Nanobody design against a RimJ/RimL-family N-acetyltransferase

The target is a protein N-acetyltransferase of the RimJ/RimL family from Chitinibacteraceae, and the sequence used here may be one domain of it. Enzymes of this family transfer an acetyl group from acetyl-CoA to an amino group. The binder is a nanobody of 121 residues, changed by one or two replacements at a time, each mutant being built on the best design so far. Structures and outcomes alike are computed; nobody has measured binding for any of these designs, so every verdict below is a prediction.

Target sequence: MIPSLATPRLTLNAFTPADGPRVEHLAGAFEIADTTLSIPHPYPAGAAVEWIAGHADAWAGQRQLCLAIRLRDSGELIGACGYPQLQMGHQAEIGFWIGAPYWGQGYATEAAQALVDHAFATLDLRRVHAWHLARNPASGRVQQKIGLQPEGMRRQHVVKWEKAENVVMYGLLREEWLALRASR

Starting nanobody: QVQLQESGGGLVQAGGSLRLSCAASRSLSNIVFNNWYRQPPGMQRELVATINNNGRIEYADSVKGRFTISRDRARNTVYLQMNSLKPEDTGVYYCNALVLNRERQTYDDYWGQGTQVTVSS

Co-folded model of the target and the binder:
Amino acid sequence: MIPSLATPRLTLNAFTPADGPRVEHLAGAFEIADTTLSIPHPYPAGAAVEWIAGHADAWAGQRQLCLAIRLRDSGELIGACGYPQLQMGHQAEIGFWIGAPYWGQGYATEAAQALVDHAFATLDLRRVHAWHLARNPASGRVQQKIGLQPEGMRRQHVVKWEKAENVVMYGLLREEWLALRASR
Amino acid sequence: QVQLQESGGGLVQAGGSLRLSCAASRSLSNIVFNNWYRQPPGMQRELVATINNNGRIEYADSVKGRFTISRDRARNTVYLQMNSLKPEDTGVYYCNALVLNRERQTYDDYWGQGTQVTVSS
Repeated sequence: MIPSLATPRLTLNAFTPADGPRVEHLAGAFEIADTTLSIPHPYPAGAAVEWIAGHADAWAGQRQLCLAIRLRDSGELIGACGYPQLQMGHQAEIGFWIGAPYWGQGYATEAAQALVDHAFATLDLRRVHAWHLARNPASGRVQQKIGLQPEGMRRQHVVKWEKAENVVMYGLLREEWLALRASR
Repeated sequence: QVQLQESGGGLVQAGGSLRLSCAASRSLSNIVFNNWYRQPPGMQRELVATINNNGRIEYADSVKGRFTISRDRARNTVYLQMNSLKPEDTGVYYCNALVLNRERQTYDDYWGQGTQVTVSS
């Protein structure tokens, strides 16, 4: 039901309940919560298993896709990615996080590229889009590397830890993605 | 291994027509898109036309109304009918098939070698 995607170094597939403690450990780091909107800090015990339990229904309902990022050789879970918002026949938001010990190795870019390819090739969507907190420029570099184009900044668009935050927006159209593949 | 082979290129005067063919050496299952690209002299390769598995077609604005992509599944062949050709249509034309490999869960590109189209004024 939930798709499985592969890259040279990664497997992207469904979470299982056994992943819960690993998710809590990796996502519980302050650096992960500080640079995302929806990951709580401190991470509540048992919350990861509850979150995982909803994934199959969210996919079947065409609302969301949630995938574990695993190292292909070891099976080790290192992060998460997917479509936090999915509008079948139209567009998908892409999102991801990588556990702090695994930063700086291009894993986020590799996972995000696989999601973009799946959105266009398998789901035949018209566009994909992403955003990041303005104070997190590293996410912006990932978006640009996979070909997303700047679409501007929304001022005070979200509230995080009782502070309004600016967000930077990115998008990519299907025909642009097809053109990018010609240069690969 | 599947090979794509373009044919039908050549020299034509402005206002003329050409029909390009792209034959696959065998049937490809799980084709996602069949595409035509072109590379004008000194420029990057650019998308010209696309047809997906369900028959949805899109064209670059520069060729819309003049070019028509079509597909003959029985012959494993994709066509590009090019009418009202202009000198700016000059370039090497490449066919491409994007295929879902279900076993590896990857998307594979298959490319032809290209065929030259030259439109003289």

Residues are numbered sequentially along each chain, so the nanobody numbers are not those of a standard antibody scheme.

The site on the target is mostly helical. One helical stretch offers Asp117, His118, Ala121 and Thr122, with Asp124 in the loop just after it. Another offers Arg174, Glu175, Trp177, Leu178, Arg181 and Ala182. Ser4, near the start of the chain, lies at the edge. The site thus mixes greasy surface with charges of both signs. In the starting model, the nanobody's Phe33 (CDR1) and Leu98 (CDR3) cover target Trp177, while framework residues Tyr37 and Leu47 and CDR2 residue Thr50 touch Leu178. Around them, binder Arg56 pairs with target Asp124, binder Glu58 with target Arg174, and binder Asp109 with target Arg181. Binder Tyr107 (CDR3) sits against Asp117, His118 and Ala121 and hydrogen-bonds to Thr122.

The first mutant is F33Y, in CDR1. The replacement is computed to be favorable and becomes the running best. Phe33 rests on target Trp177 and Leu178; Tyr33 keeps both contacts and adds a hydrogen bond to target Asp124. A likely reason is that tyrosine stays aromatic for the greasy surface while its hydroxyl gives the nearby acid a polar partner.

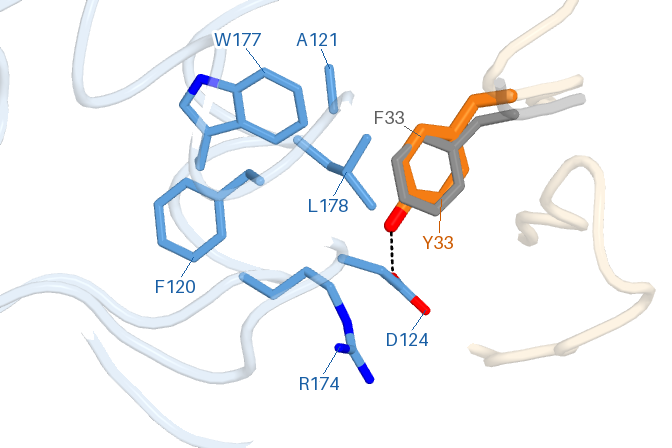
Close-up of F33Y, with the old side chain gray, the new one orange and target residues including Asp124, Trp177 and Leu178 blue. The close-ups each come from a single predicted structure, whose polar contacts are dashed; the text counts only contacts that most of the models share.

Next comes Y107D, in the middle of CDR3. Its predicted effect is strongly negative, and the running best stands. Tyr107 lies against target Asp117, His118 and Ala121 and hydrogen-bonds to Thr122. With Asp107 the model no longer settles on a reliable placement, so there are no new contacts to read. Aspartate is smaller and carries a negative charge, which probably sits poorly beside the target's own Asp117.

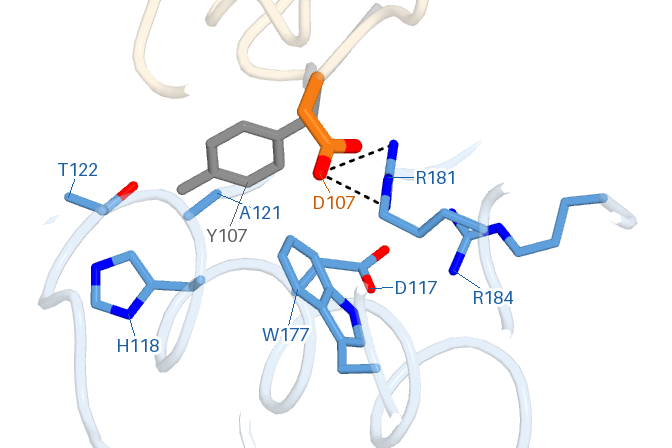
Close-up of Y107D, with target residues including Asp117, His118, Ala121 and Thr122.

T50H changes a CDR2 residue that faces target Leu178. It is computed to be neutral, so the running best is kept. His50 touches Leu178 just as Thr50 does. Elsewhere, binder Tyr33 gains a hydrogen bond to the backbone of target Phe120 and binder Leu47 reaches Glu175, while binder Gln105 loses its hydrogen bond to Ser4. These gains and losses may roughly cancel.

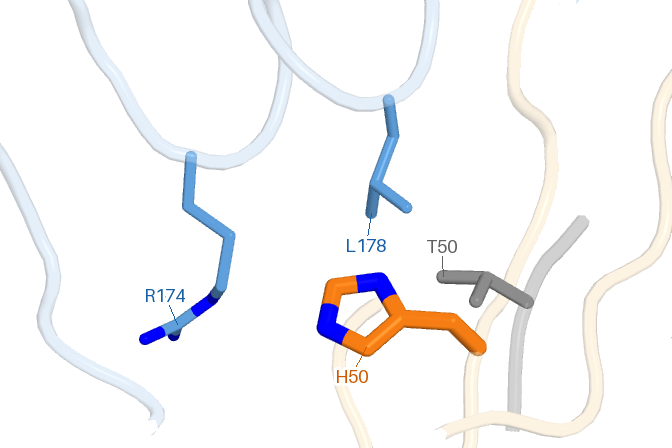
Close-up of T50H, with target residues Arg174 and Leu178.

Another mutant pairs V32R in CDR1 with Q105G in CDR3. Together the two are computed to be unfavorable, and neither is carried forward. Arg32 still touches target Ala121, as Val32 does, and adds hydrogen bonds to the backbone of Ala121 and Thr122. Gly105 keeps the backbone-to-backbone hydrogen bond with target Ala6 but gives up the side-chain contacts of Gln105 with Ser4 and Leu5, including the hydrogen bond to Ser4. Glycine has no side chain to fill that edge, which may be the cost, though the pair was not tested separately.

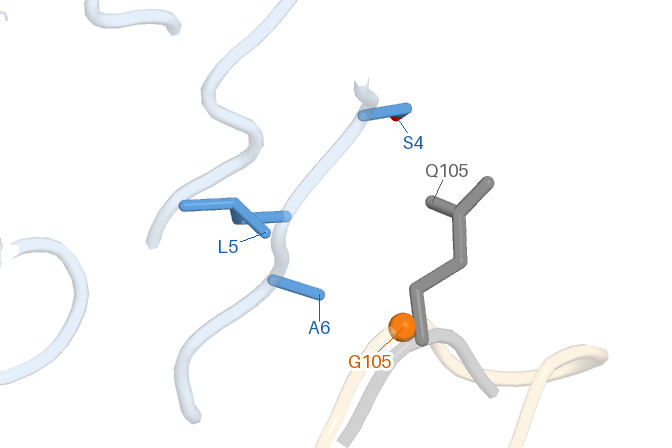
Close-up of Q105G, with target residues Ser4, Leu5 and Ala6.

Y33H returns to CDR1. The predicted effect is negative, and Tyr33 stays in the running best. Where Tyr33 lies firmly on target Trp177 and Leu178 and hydrogen-bonds to Asp124, His33 makes only faint contact with these residues and with Phe120. The hydrogen bond from binder Gln105 to Ser4 goes too. Histidine is smaller and more polar than tyrosine, so it probably covers the greasy patch less well.

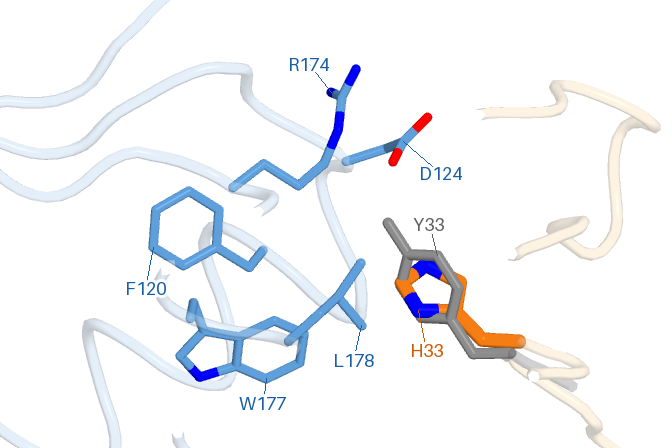
Close-up of Y33H, with target residues including Phe120, Asp124, Trp177 and Leu178.

In Q105N, a CDR3 side chain is shortened but keeps its amide. This is computed to be favorable, and Asn105 joins the running best. It still touches target Ser4 and Leu5 and keeps the backbone-to-backbone hydrogen bond with Ala6, yet the side-chain hydrogen bond of Gln105 to Ser4 is gone. The listed contacts therefore do not explain the improvement.

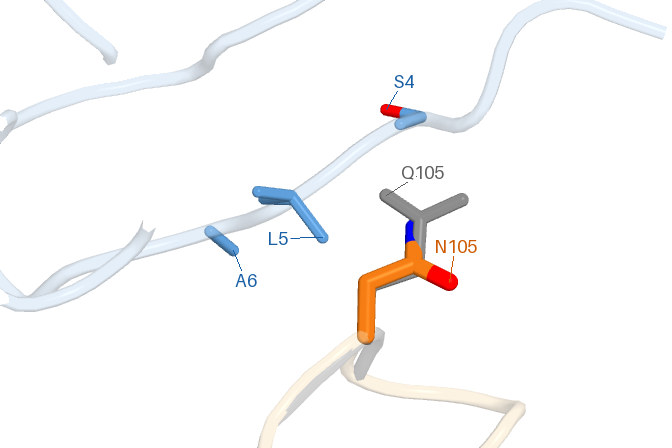
Close-up of Q105N, with target residues Ser4, Leu5 and Ala6.

V32K in CDR1 is then combined with N53F in CDR2. The predicted effect of the pair is positive, and both replacements enter the running best. Lys32 touches target Ala121 much as Val32 does. Asn53 has no steady partner, whereas Phe53 lies against Asp124. Binder Asn54 gains a hydrogen bond to Asp124, and framework residues Arg45 and Trp111 gain ones to the backbone of Ala182 and Arg184; Tyr33 loses its bond to Asp124. The added contact of a larger side chain at 53 may help, but the model does not divide the gain between the two.

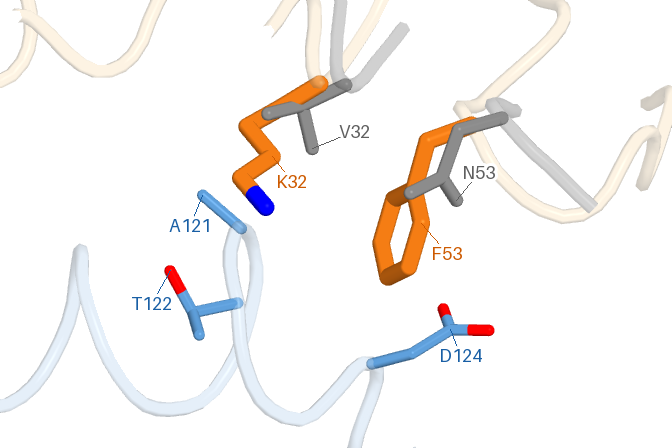
Close-up of V32K and N53F, with target residues Ala121, Thr122 and Asp124.

The mutant with Y33F and Y107E touches CDR1 and CDR3 at once. It is computed to be strongly unfavorable, and the running best is unchanged. The nanobody is placed differently on the target: Phe33 leaves Trp177 and Leu178 for Gln144, Gly147 and Gln149, and Glu107 leaves the Asp117, His118, Ala121 and Thr122 surface for Lys145. A negative charge near Asp117 is a plausible cause of the shift, but the pair alone cannot show which replacement is responsible.

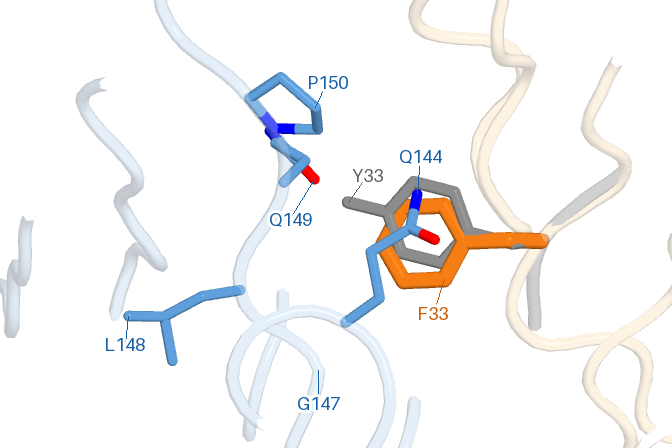
Close-up of Y33F, the old binder laid onto the new pose, with target residues including Gln144, Gly147 and Gln149.

T50A trims the CDR2 residue over target Leu178. The replacement is computed to be favorable, and Ala50 is carried forward. It keeps the contact with Leu178 that Thr50 makes, and binder Glu58 now touches Leu178 as well. A small, nonpolar side chain probably suits this greasy spot better than a polar one.

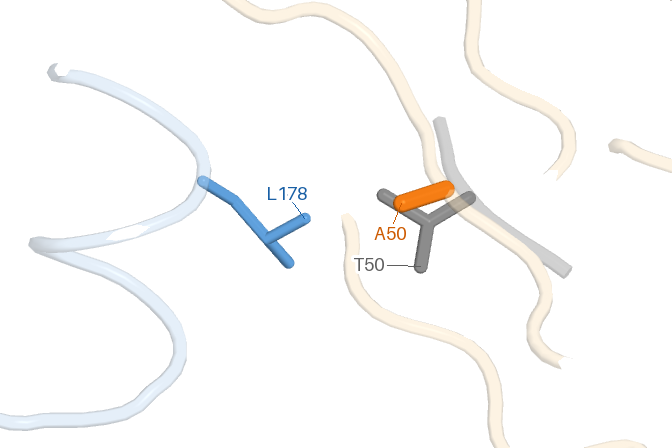
Close-up of T50A, with target residue Leu178.

N35Q in CDR1 and F53M in CDR2 are made together. The pair has a negative predicted effect and is not kept. Residue 35 has only faint contact with the target either way, Leu178 for Asn35 and Leu178 and Arg181 for Gln35. Met53 touches Thr122, as Phe53 does in the running best. What disappears lies elsewhere: the hydrogen bond from binder Asn54 to Asp124, and the contacts of Trp111 with Ala182 and the Arg184 backbone. Which replacement causes this is unresolved.

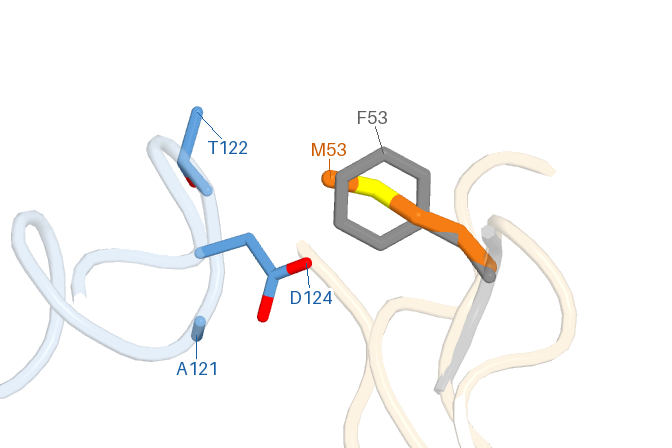
Close-up of F53M, with target residues Ala121, Thr122 and Asp124.

With F53L and Y107E, the running best is altered in CDR2 and CDR3. The predicted effect is strongly negative, so Phe53 and Tyr107 remain. Phe53 touches target Thr122, and Tyr107 holds its usual place against Asp117, His118, Ala121 and Thr122; for the mutant, no placement is reliable enough to assign contacts. The acid at 107 is again a likely contributor, while leucine's share stays unknown.

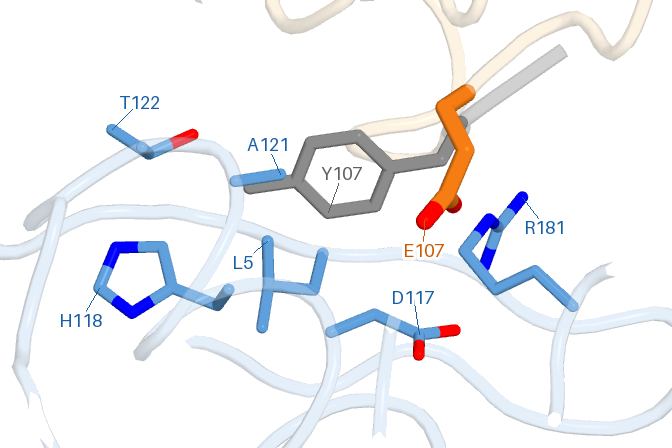
Close-up of Y107E, the variant laid onto the earlier design's pose, with target residues including Asp117, His118, Ala121 and Thr122.

L98S swaps a greasy CDR3 side chain for a small polar one. It is computed to be strongly unfavorable, and Leu98 stays. Leu98 covers target Trp177 and Arg181; Ser98 offers only a hydrogen bond to Arg181. Binder Tyr37 also loses touch with Arg181, Trp111 loses its bond to the Arg184 backbone, and binder Arg104 comes near the like-charged Arg72. Losing greasy cover over Trp177 is the likeliest cost.

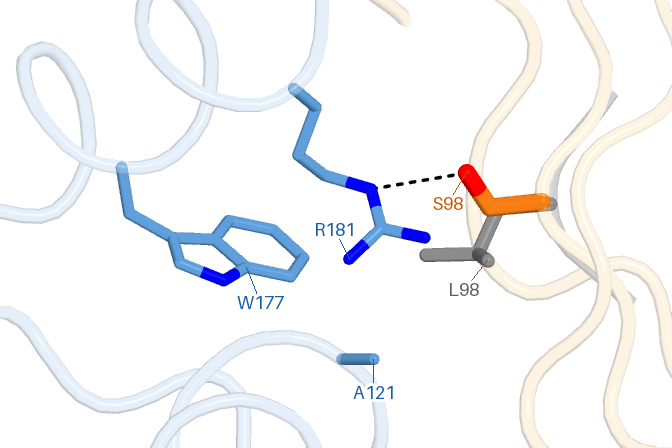
Close-up of L98S, with target residues Ala121, Trp177 and Arg181.

R56Q removes a positive charge from CDR2. Its predicted effect is strongly negative, and Arg56 is retained. Arg56 forms a salt bridge with target Asp124 and also touches Arg174, despite the like charge there. Gln56 has only slight contact, with Gln149 and Pro150 instead. An uncharged glutamine cannot replace the salt bridge, which probably matters for holding this part of the interface.

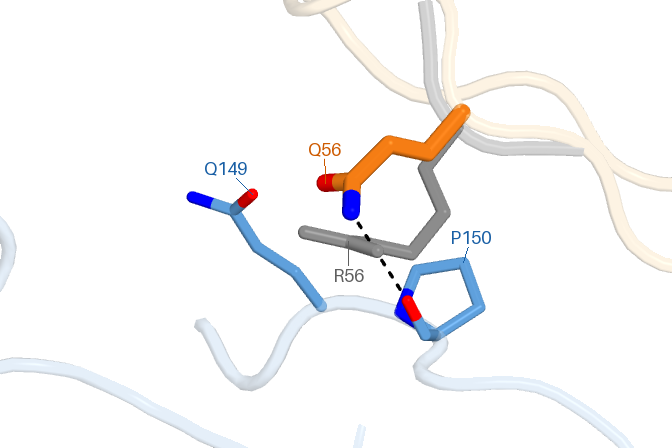
Close-up of R56Q, the old binder laid onto the new pose, with target residues Gln149 and Pro150.

Y107R tests a positive charge in CDR3. This too is computed to be strongly unfavorable, leaving Tyr107 in the running best. The contacts with Asp117, His118 and Ala121 and the hydrogen bond to Thr122 have no reliable counterpart in the mutant's model. Since arginine could in principle attract Asp117, charge alone is not the answer; the loss of the aromatic ring is a likelier one.

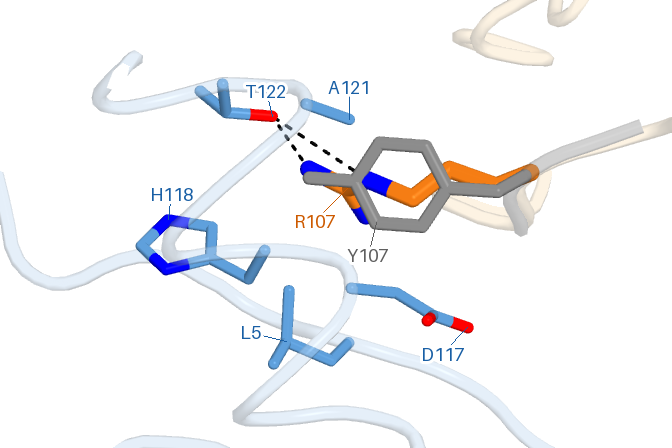
Close-up of Y107R, with target residues including Asp117, His118, Ala121 and Thr122.

Y33M puts a flexible, greasy side chain in CDR1. It is computed to be neutral, and Tyr33 is kept. Tyr33 rests on target Trp177 and Leu178, whereas Met33 keeps only the contact with Trp177. Methionine's greasy character may make up for the narrower contact.

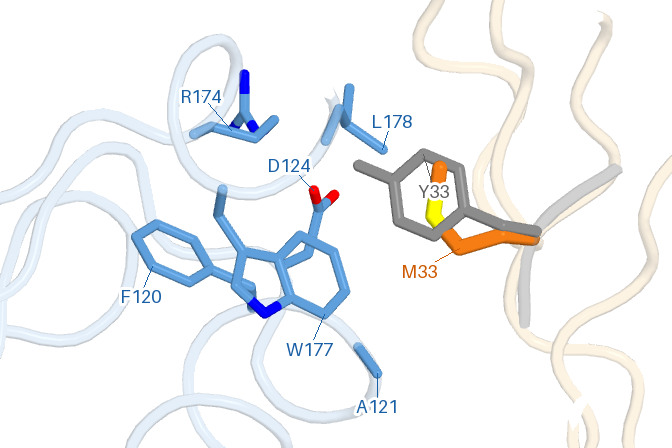
Close-up of Y33M, with target residues including Asp124, Trp177 and Leu178.

The overall best is therefore the mutant that carries V32K, F33Y, T50A, N53F and Q105N. It is predicted to be far better than the starting nanobody, with a confidently modelled interface.

Final nanobody: QVQLQESGGGLVQAGGSLRLSCAASRSLSNIKYNNWYRQPPGMQRELVAAINFNGRIEYADSVKGRFTISRDRARNTVYLQMNSLKPEDTGVYYCNALVLNRERNTYDDYWGQGTQVTVSS

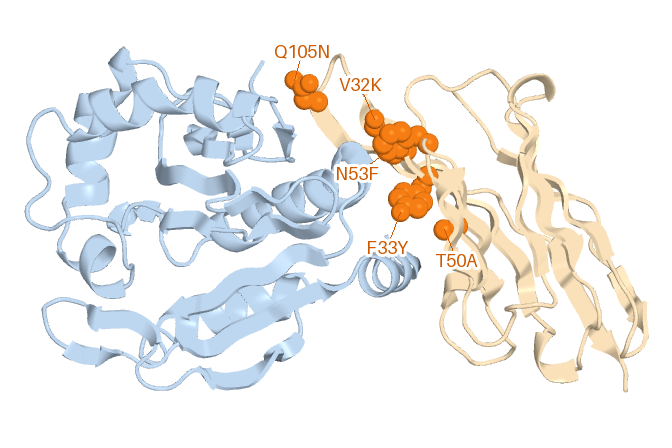
The whole final complex, with the target pale blue, the binder pale orange and the side chains that differ from the start as orange spheres.

For this target, the predictions favor a greasy center held by matched charges. Position 107 is the least tolerant: it wants tyrosine, against Asp117, His118, Ala121 and Thr122, and aspartate and arginine each fail there alone, as does glutamate in two pairs. Position 98 needs a greasy side chain over Trp177 and Arg181, not serine. Position 33 also faces Trp177, where tyrosine is preferred to phenylalanine, methionine does about as well, and histidine is best avoided. Over Leu178, position 50 favors small, nonpolar alanine. Arg56 should keep its positive charge for Asp124; Glu58 and Asp109, never varied, pair with Arg174 and Arg181 and are sensibly left alone. At the edge, asparagine suits position 105 beside Ser4 and Leu5, while glycine is doubtful, having been tried only alongside V32R. Lysine at 32 and phenylalanine at 53 are supported only as a pair, and methionine or leucine at 53 appears only in mutants that also change another position, so those preferences remain tentative.